The target is a DUF3795 domain-containing protein.

Target sequence: MRKHYTEELIAPCGMNCNICSGYLALKYKLKNTGIHIPYCKGCRPRDKQCAFLKKRCKRLQNKTVQFCYECPKYPCENLNHIDSRYRTFFQMSFLENLRDIKEYGMEKFLRKEEKKWGCPTCGGVLCCHNGLCFWCDRETLKTKRKLYRWENE

Starting binder: MSEIEKEARSAEEEAESAVEEEDVEHIGYAIMYAAFMIHALKNGDREEARHLFEDIEIIAEGLREDEEKPSIRRLIEKLEILISMLREKLQ

Modelled complex:
């Protein structure tokens, strides 16, 4: 049965933590199978300073916005930079996610994400950081041991 | 293999040994940014490389908030070696 993504796992910056390697490692308890990827509960549940954005942004630190598009400086330079990195290396865009949430609402965004990142084999989730399904591709994860390694480097 | 990639791999292996600490996931982000920084330098984009380096330093500063934990202290040591090597690339 395919599981629905939850709004709690969508960060203010537009990151979908449902497709993040740390969350998927936790979800599938990969340490129990000998795959040692650090666990993460998601950006909102951990409520800890994110080195990418939250450490550098008072609005995120003080929770005065629910999403970055609520900020008068949106899209700020820091957000544009990490968006560009993710488009280049992971084929994922924070700005596109934020636009979709703002224009179509959270429910439609989550259903679209479930289709986009669904594993075609098992109905699970493809990790945006390495393109692997953490259920189907466990043997690959054991041998490659990638946190954020990319094949073209 | 470049010496920087070898050091990033060493930091990654140390992070795996600290498997129960949520804060060690930040080392994975630092390694990802280091890879982005090397890619930017290969493409001649020194401004992006400098910005990424500053982000890596911010990540390391965040880890120091938990340096009383022995596993975090070891990760900081590995990350500082990596940062030193990356800083030389900006010279």
């Amino acid at each position: 049965m395919r599981k629905h993504y939850t709004e709690e796992l969508i960060a203010p910056c537009g990151m979908n933590c449902n497709i993040c390697s740390g969350y998927l490692a936790l979800k599938y308890k990969l340490k129990n199978t000998g795959i040692h990827i650090p666990y993460c509960k998601g950006c909102r549940p951990r409520d800890k300073q994110c080195a990418f954005l939250k450490k550098r942004c008072k609005r995120l630190q003080n929770k005065t916005v629910q999403f970055c598009y609520e900020c008068p400086k949106y899209p700020c330079e820091n957000l544009n930079h990490i968006d560009s990195r993710y488009r280049t290396f992971f084929q994922m865009s924070f700005l596109e996610n934020l636009r979709d949430i703002k224009e179509y609402g959270m429910e439609k965004f989550l259903r679209k994400e479930e289709k986009k990142w669904g594993c075609p084999t098992c109905g699970g989730v493809l990790c945006c950081h390495n393109g692997l399904c953490f259920w189907c591709d466990r043997e690959t994860l054991k041998t490659k041991r990638k946190l954020y390694r990319w094949e073209n480097e | 293999m470049s010496e920087i990639e070898k050091e990033a791999r060493s930091a990654e292996e140390e992070a795996e040994s600290a498997v129960e600490e949520e804060d060690v996931e930040h080392i994975g982000y630092a390694i990802m940014y280091a890879a982005f920084m090397i890619h930017a330098l290969k493409n001649g984009d020194r401004e992006e490389a400098r910005h990424l380096f500053e982000d890596i330093e911010i990540i390391a500063e965040g880890l120091r908030e938990d340096e009383e934990k022995p596993s975090i202290r070891r990760l900081i040591e590995k990350l500082e070696i990596l940062i030193s090597m990356l800083r030389e690339k900006l010279q």

All structures and outcomes here are computed, so each verdict comes from a modelled interface and not from an assay.

The first candidate, E13G + I59L, leaves predicted affinity about the same. Glu13, in the binder's first helix, only grazes the target's Arg145, so glycine gives up little. In the third helix, Leu59 rests against the target's Phe52, whereas isoleucine brushed Ala51. The binder repositions without a net gain, and the starting design remains the parent sequence.

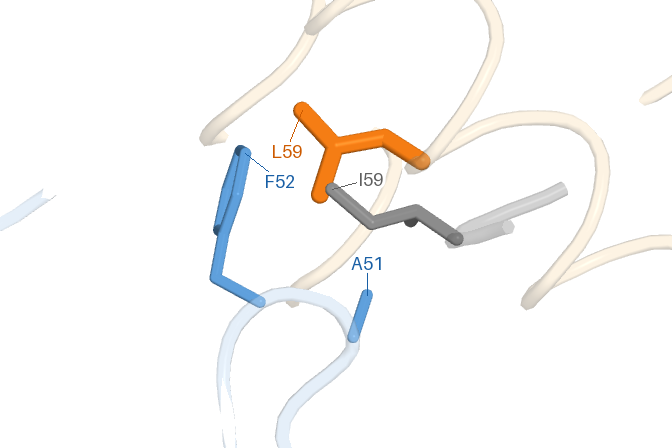
I59L beside target Ala51 and Phe52, with the old side chain gray, the new one orange and target residues blue. These views use one predicted model apiece and draw its polar contacts as dashes; the text goes by what most predictions agree on, which may be fewer bonds.

E13L + E65R is predicted to impair binding. Glu65, in the third helix, forms a salt bridge with the target's Lys55, and arginine would put like charges together. That is a plausible cause, but the complex is too uncertain to show new contacts or separate the two replacements.

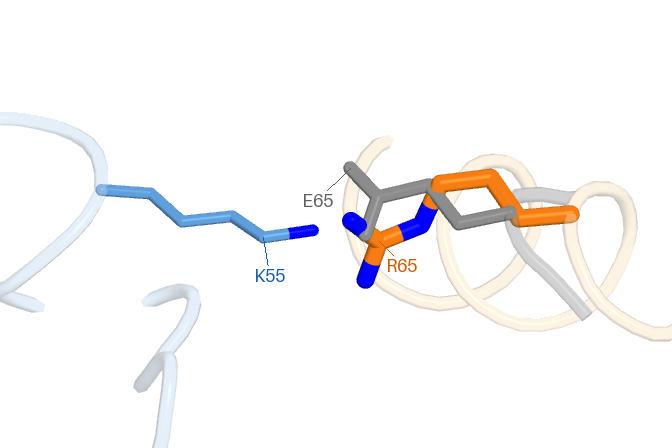
E65R near target Lys55.

With H26N + M32Y + E48T, predicted affinity decreases, and no reliable arrangement emerges. In the parent's second helix, His26 skims the target's Arg46 and Met32 lies against its Phe90. Glu48, in the third, hydrogen-bonds to target His81 and pairs with Arg85. Threonine lacks that reach and charge, and tyrosine is less pliable than methionine; either could matter.

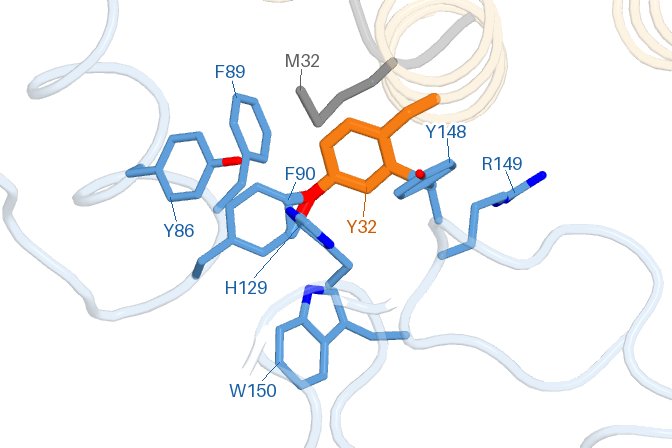
M32Y among target Tyr86, Phe89, Phe90 and Tyr148.

Predicted binding is weaker for E5H + E22R + Y33Q, whose placement is also uncertain. Binder Glu5 has no lasting contact to lose. However, the loop residue Glu22 pairs with the target's Lys41, and Tyr33 in the second helix leans on its Phe52. Reversing the charge or removing the ring may be responsible.

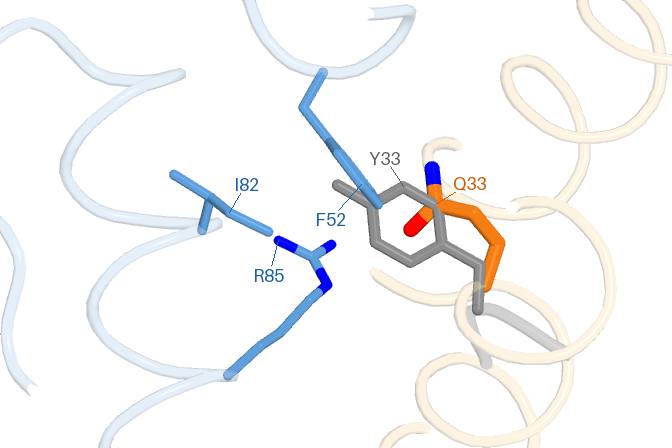
Y33Q near target Phe52, Ile82 and Arg85.

E12I + Y29H makes little difference to predicted binding. Isoleucine drops the faint contacts of Glu12 in the first helix. In the second, Tyr29 touches the target's Phe52 and Tyr148, while histidine hydrogen-bonds to its Lys48 instead. The binder moves and its Asp23 loses a salt bridge to target Arg46, so gains and losses may cancel.

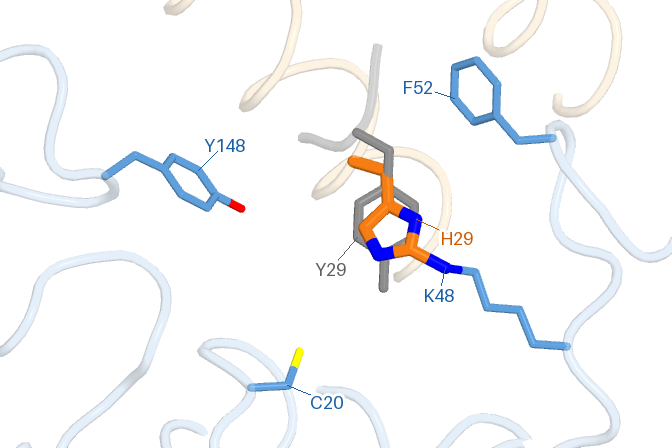
Y29H with target Lys48, Phe52 and Tyr148.

For E5Q + A35Y, predicted affinity holds steady. Binder position 5 stays clear of the target. Ala35, in the second helix, touches the target's Trp150, whereas the larger tyrosine lies along Lys146 and Arg149, an apparently even exchange.

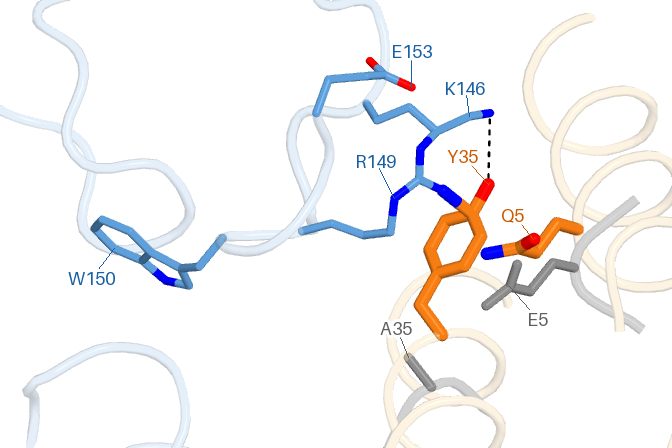
A35Y and E5Q, with target Lys146, Arg149 and Trp150.

E13L + G28H also leaves predicted binding essentially unchanged. Leu13 finds no regular partner. Gly28, in the second helix, hardly reaches the target's Tyr148, while histidine hydrogen-bonds to it and meets Pro38 as the binder shifts. These added contacts bring no evident benefit, and the parent sequence stays.

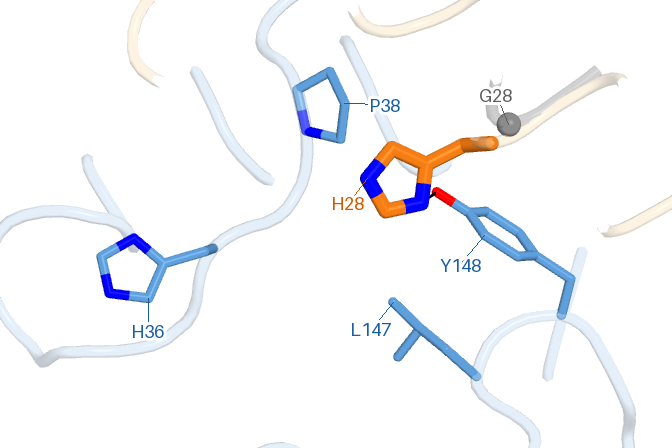
G28H near target Pro38 and Tyr148.

G28S + H51S is predicted to improve binding greatly. Binder Ser28 makes only light contact with the target's Pro38. In the third helix, His51 hydrogen-bonds to target His81, whereas serine bonds to Arg85, including through a backbone hydrogen bond. The binder resettles, bringing its Glu12 and Ala35 against target Tyr148. The smaller residue at 51 may permit a better fit, though neither replacement is tested alone. This becomes the parent sequence.

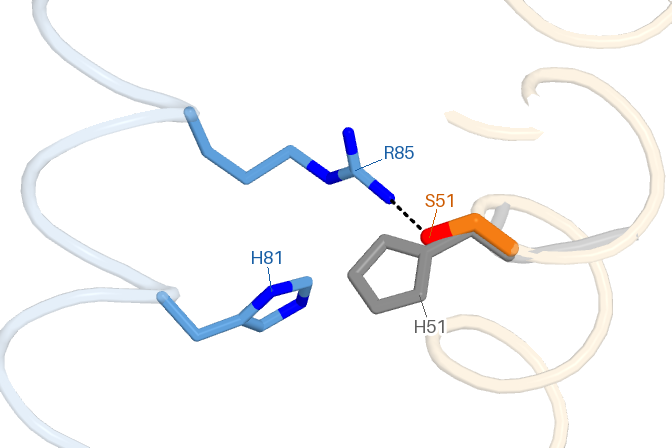
H51S by target His81 and Arg85, with the old binder laid onto the new pose.

Against this parent, E20F + I31L + F36L lowers predicted affinity. Phe20, in the first helix, merely grazes the target's Lys31. In the second helix, Leu31 loses the hold isoleucine had on target Tyr148, and Leu36 keeps Phe89 but no longer reaches Phe90. The first helix also slips off target Trp150. Poorer coverage of these aromatic residues is a likely explanation.

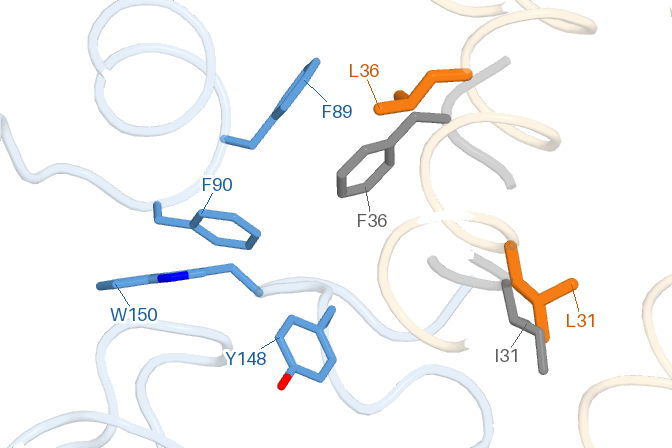
F36L and I31L, with target Phe89, Phe90, Tyr148 and Trp150.

E12D + E22R is predicted to weaken binding. Binder Asp12 retains the hydrogen bond to the target's Tyr148 and adds a salt bridge to Lys146. Binder Glu22, which in this parent pairs with target Arg46, becomes an arginine that scarcely contacts it. The charge reversal seems the likelier culprit, although both candidates containing it carry other replacements.

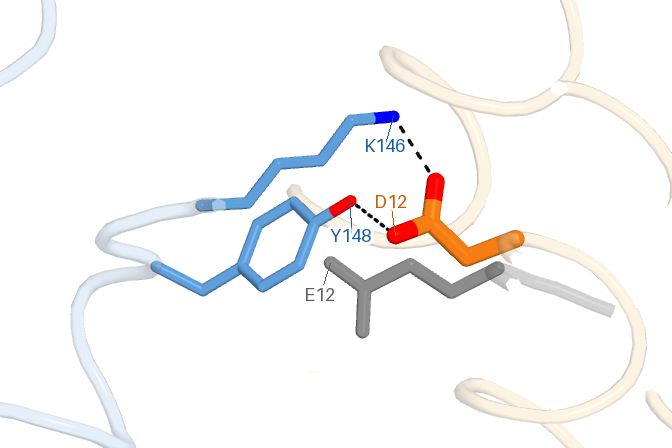
E12D beside target Lys146 and Tyr148.

With D23N + E25I + G62E, predicted affinity increases sharply. In the binder's loop, Asp23 has no stable partner in the parent, but asparagine nestles against the target's Lys31 and Tyr39 and hydrogen-bonds to the Tyr39 backbone. In the second helix, Ile25 trades salt bridges with target Arg46 and Lys48 for nonpolar contact with Pro38 and Cys40. In the third, Glu62 replaces glycine's backbone bond to target Lys55 with salt bridges to Lys48 and Lys55. The binder shifts, its first helix leaving target Trp150 while Val19 meets His36 and Pro38. All three replacements are carried forward, and they share the credit.

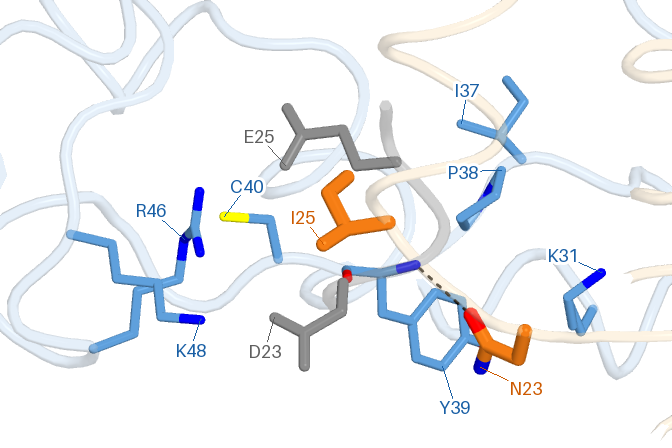
E25I and D23N, with target Lys31, Pro38, Tyr39, Cys40, Arg46 and Lys48.

E16M + Y33H + E62D has little effect on predicted binding. Met16, in the first helix, gives up a salt bridge to the target's Lys146. Binder His33 still presents a ring to target Phe52, and the shorter Asp62 keeps Lys55 but loses Lys48. A new hydrogen bond from binder His26 to target Arg46 may help compensate.

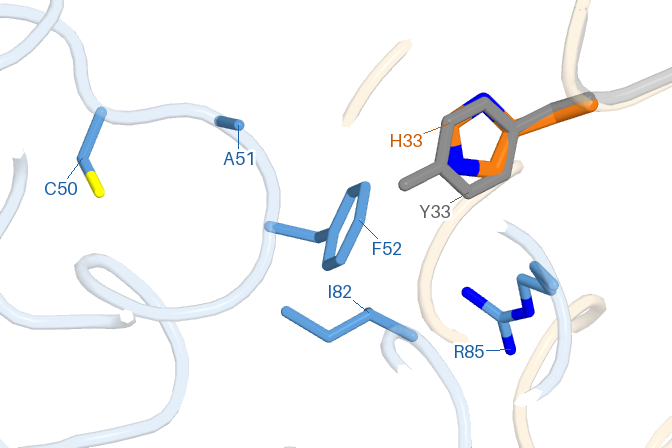
Y33H near target Phe52, Ile82 and Arg85.

Predicted binding is far weaker with I25E + E48I. Binder Glu25 recovers its salt bridge to the target's Arg46 but abandons Pro38 and Cys40. Binder Ile48 loses glutamate's links to target His81 and Arg85, and contacts made by Asn23, Ser28 and Ser51 also disappear. One restored charge pair apparently cannot offset damage at two separate patches.

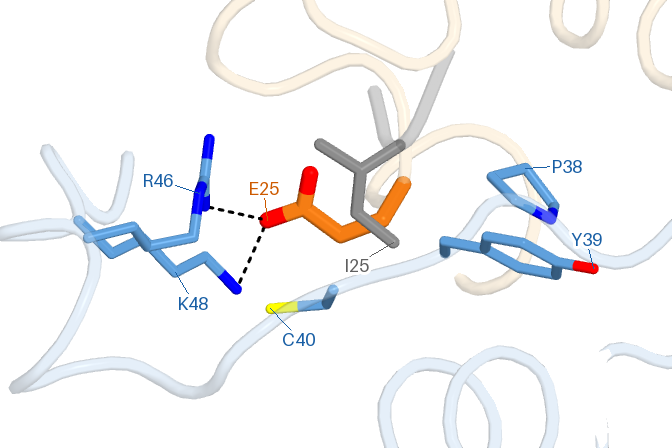
I25E with target Pro38, Cys40 and Arg46.

N23W + S51D causes a large drop in predicted affinity. Binder Trp23 keeps none of asparagine's contacts with the target's Lys31 and Tyr39. Binder Ser51 hydrogen-bonds to target Arg56 and Arg85 and touches His81, while aspartate only skims His81 and Arg85, despite its suitable charge. The binder is displaced, suggesting that fit matters at one or both sites.

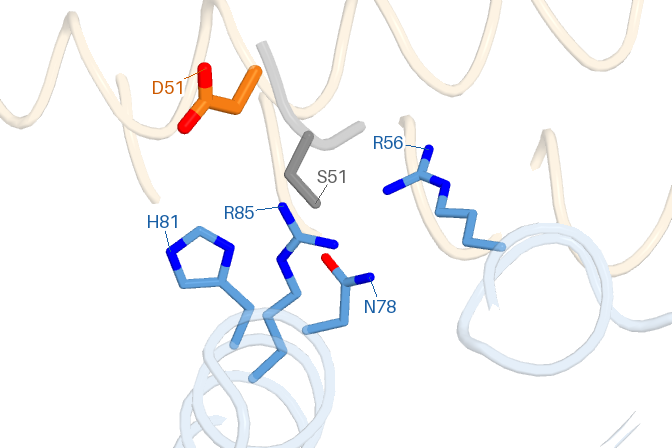
S51D among target Arg56, His81 and Arg85.

A35L + E54F is predicted to impair binding severely. Binder Ala35 lightly touches the target's Phe89 and Arg149, and leucine engages neither. In the third helix, Phe54 still lies against target Arg56 but cannot form glutamate's salt bridge. The binder moves, and its Glu12 and Glu16 part from target Lys146. The lost bridge at 54 may contribute; bulk at 35 is a less certain cause, since tyrosine was tolerated in an earlier parent.

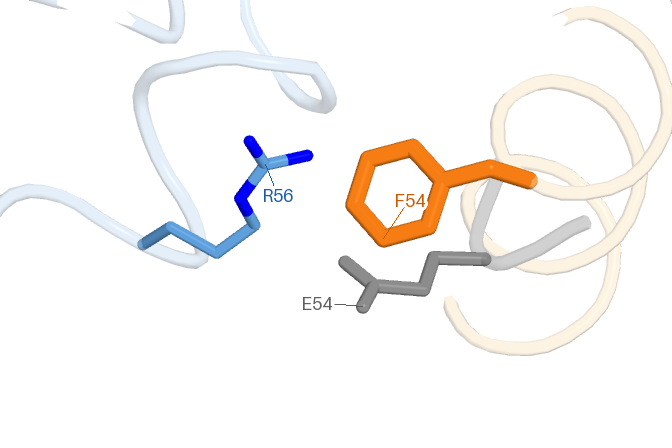
E54F beside target Arg56.

For N23L + I59Y, predicted affinity falls steeply. Binder Leu23 is close to asparagine in size but lacks its amide, and it loses the target's Lys31 and Tyr39. Binder Tyr59 leaves target Phe52, where isoleucine sat, and hydrogen-bonds to the Ala51 backbone. The first helix slides back toward target Trp150. Together with the tryptophan result, this suggests that Asn23 is an anchor, though neither candidate isolates it.

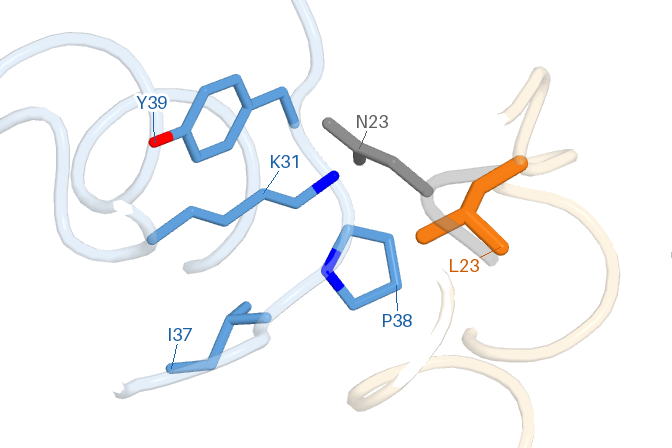
N23L near target Lys31, Pro38 and Tyr39.

E12Q + H26D leaves predicted binding about level. Binder Gln12 gives up the salt bridge to the target's Lys146, and Asp26 loses histidine's faint contacts with target Arg46 and Phe52. Binder Val19 and Ser28 also shed some contacts, yet the interface appears to tolerate this. The parent sequence is retained.

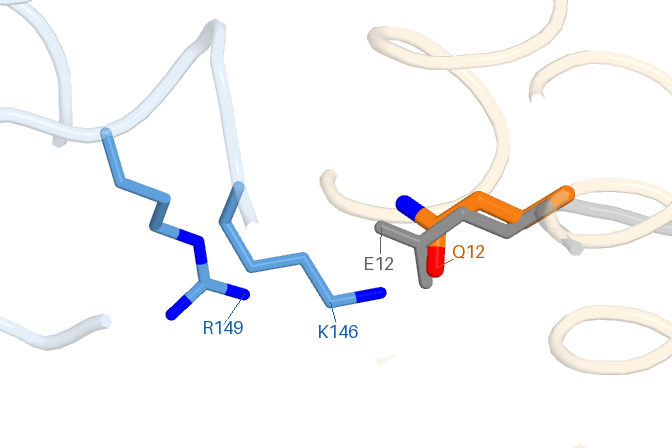
E12Q near target Lys146 and Arg149.

The best design overall carries D23N + E25I + G28S + H51S + G62E. Its interface is modelled with confidence, and its predicted binding is far stronger than that of the starting binder.

Final sequence: MSEIEKEARSAEEEAESAVEEENVIHISYAIMYAAFMIHALKNGDREEARSLFEDIEIIAEELREDEEKPSIRRLIEKLEILISMLREKLQ

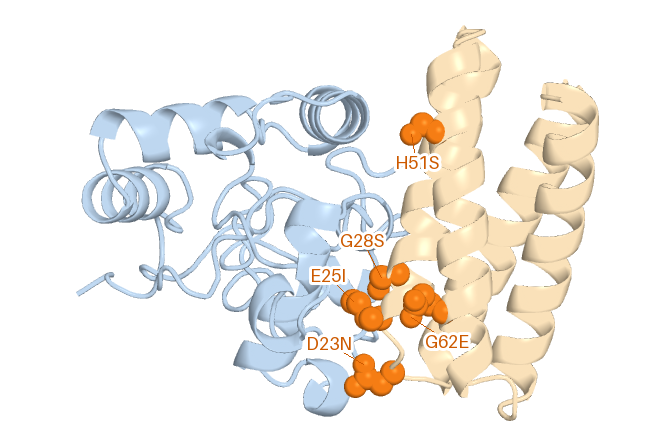
The final complex, with the target pale blue, the binder pale orange and side chains that differ from the start as orange spheres.

Bearing in mind that replacements always came in groups, the predictions favor a binder that covers this target's nonpolar patches and meets its basic residues with well-placed acids. At the binder's loop and second helix, they favor an amide at 23 for the target's Tyr39 backbone, a hydrophobic side chain at 25 for Pro38 and Cys40, and serine at 28 beside Pro38 and Tyr148. Binder Ile31, Met32 and Phe36 cover target Tyr148, Phe89 and Phe90, while a ring at 33 and Ile59 meet target Phe52. Along the third helix, the predictions favor a small hydroxyl side chain at 51 and acids at 48, 54, 55 and 62, facing target Arg85, Arg56, Lys55 and Lys48.

The binder's salt bridges from 12 and 16 to target Lys146 each appear dispensable. The predictions argue against arginine at binder positions 22 and 65, hydrophobic residues at 23, 48 and 54, aspartate at 51, and trading the nonpolar contacts at 25 for a salt bridge.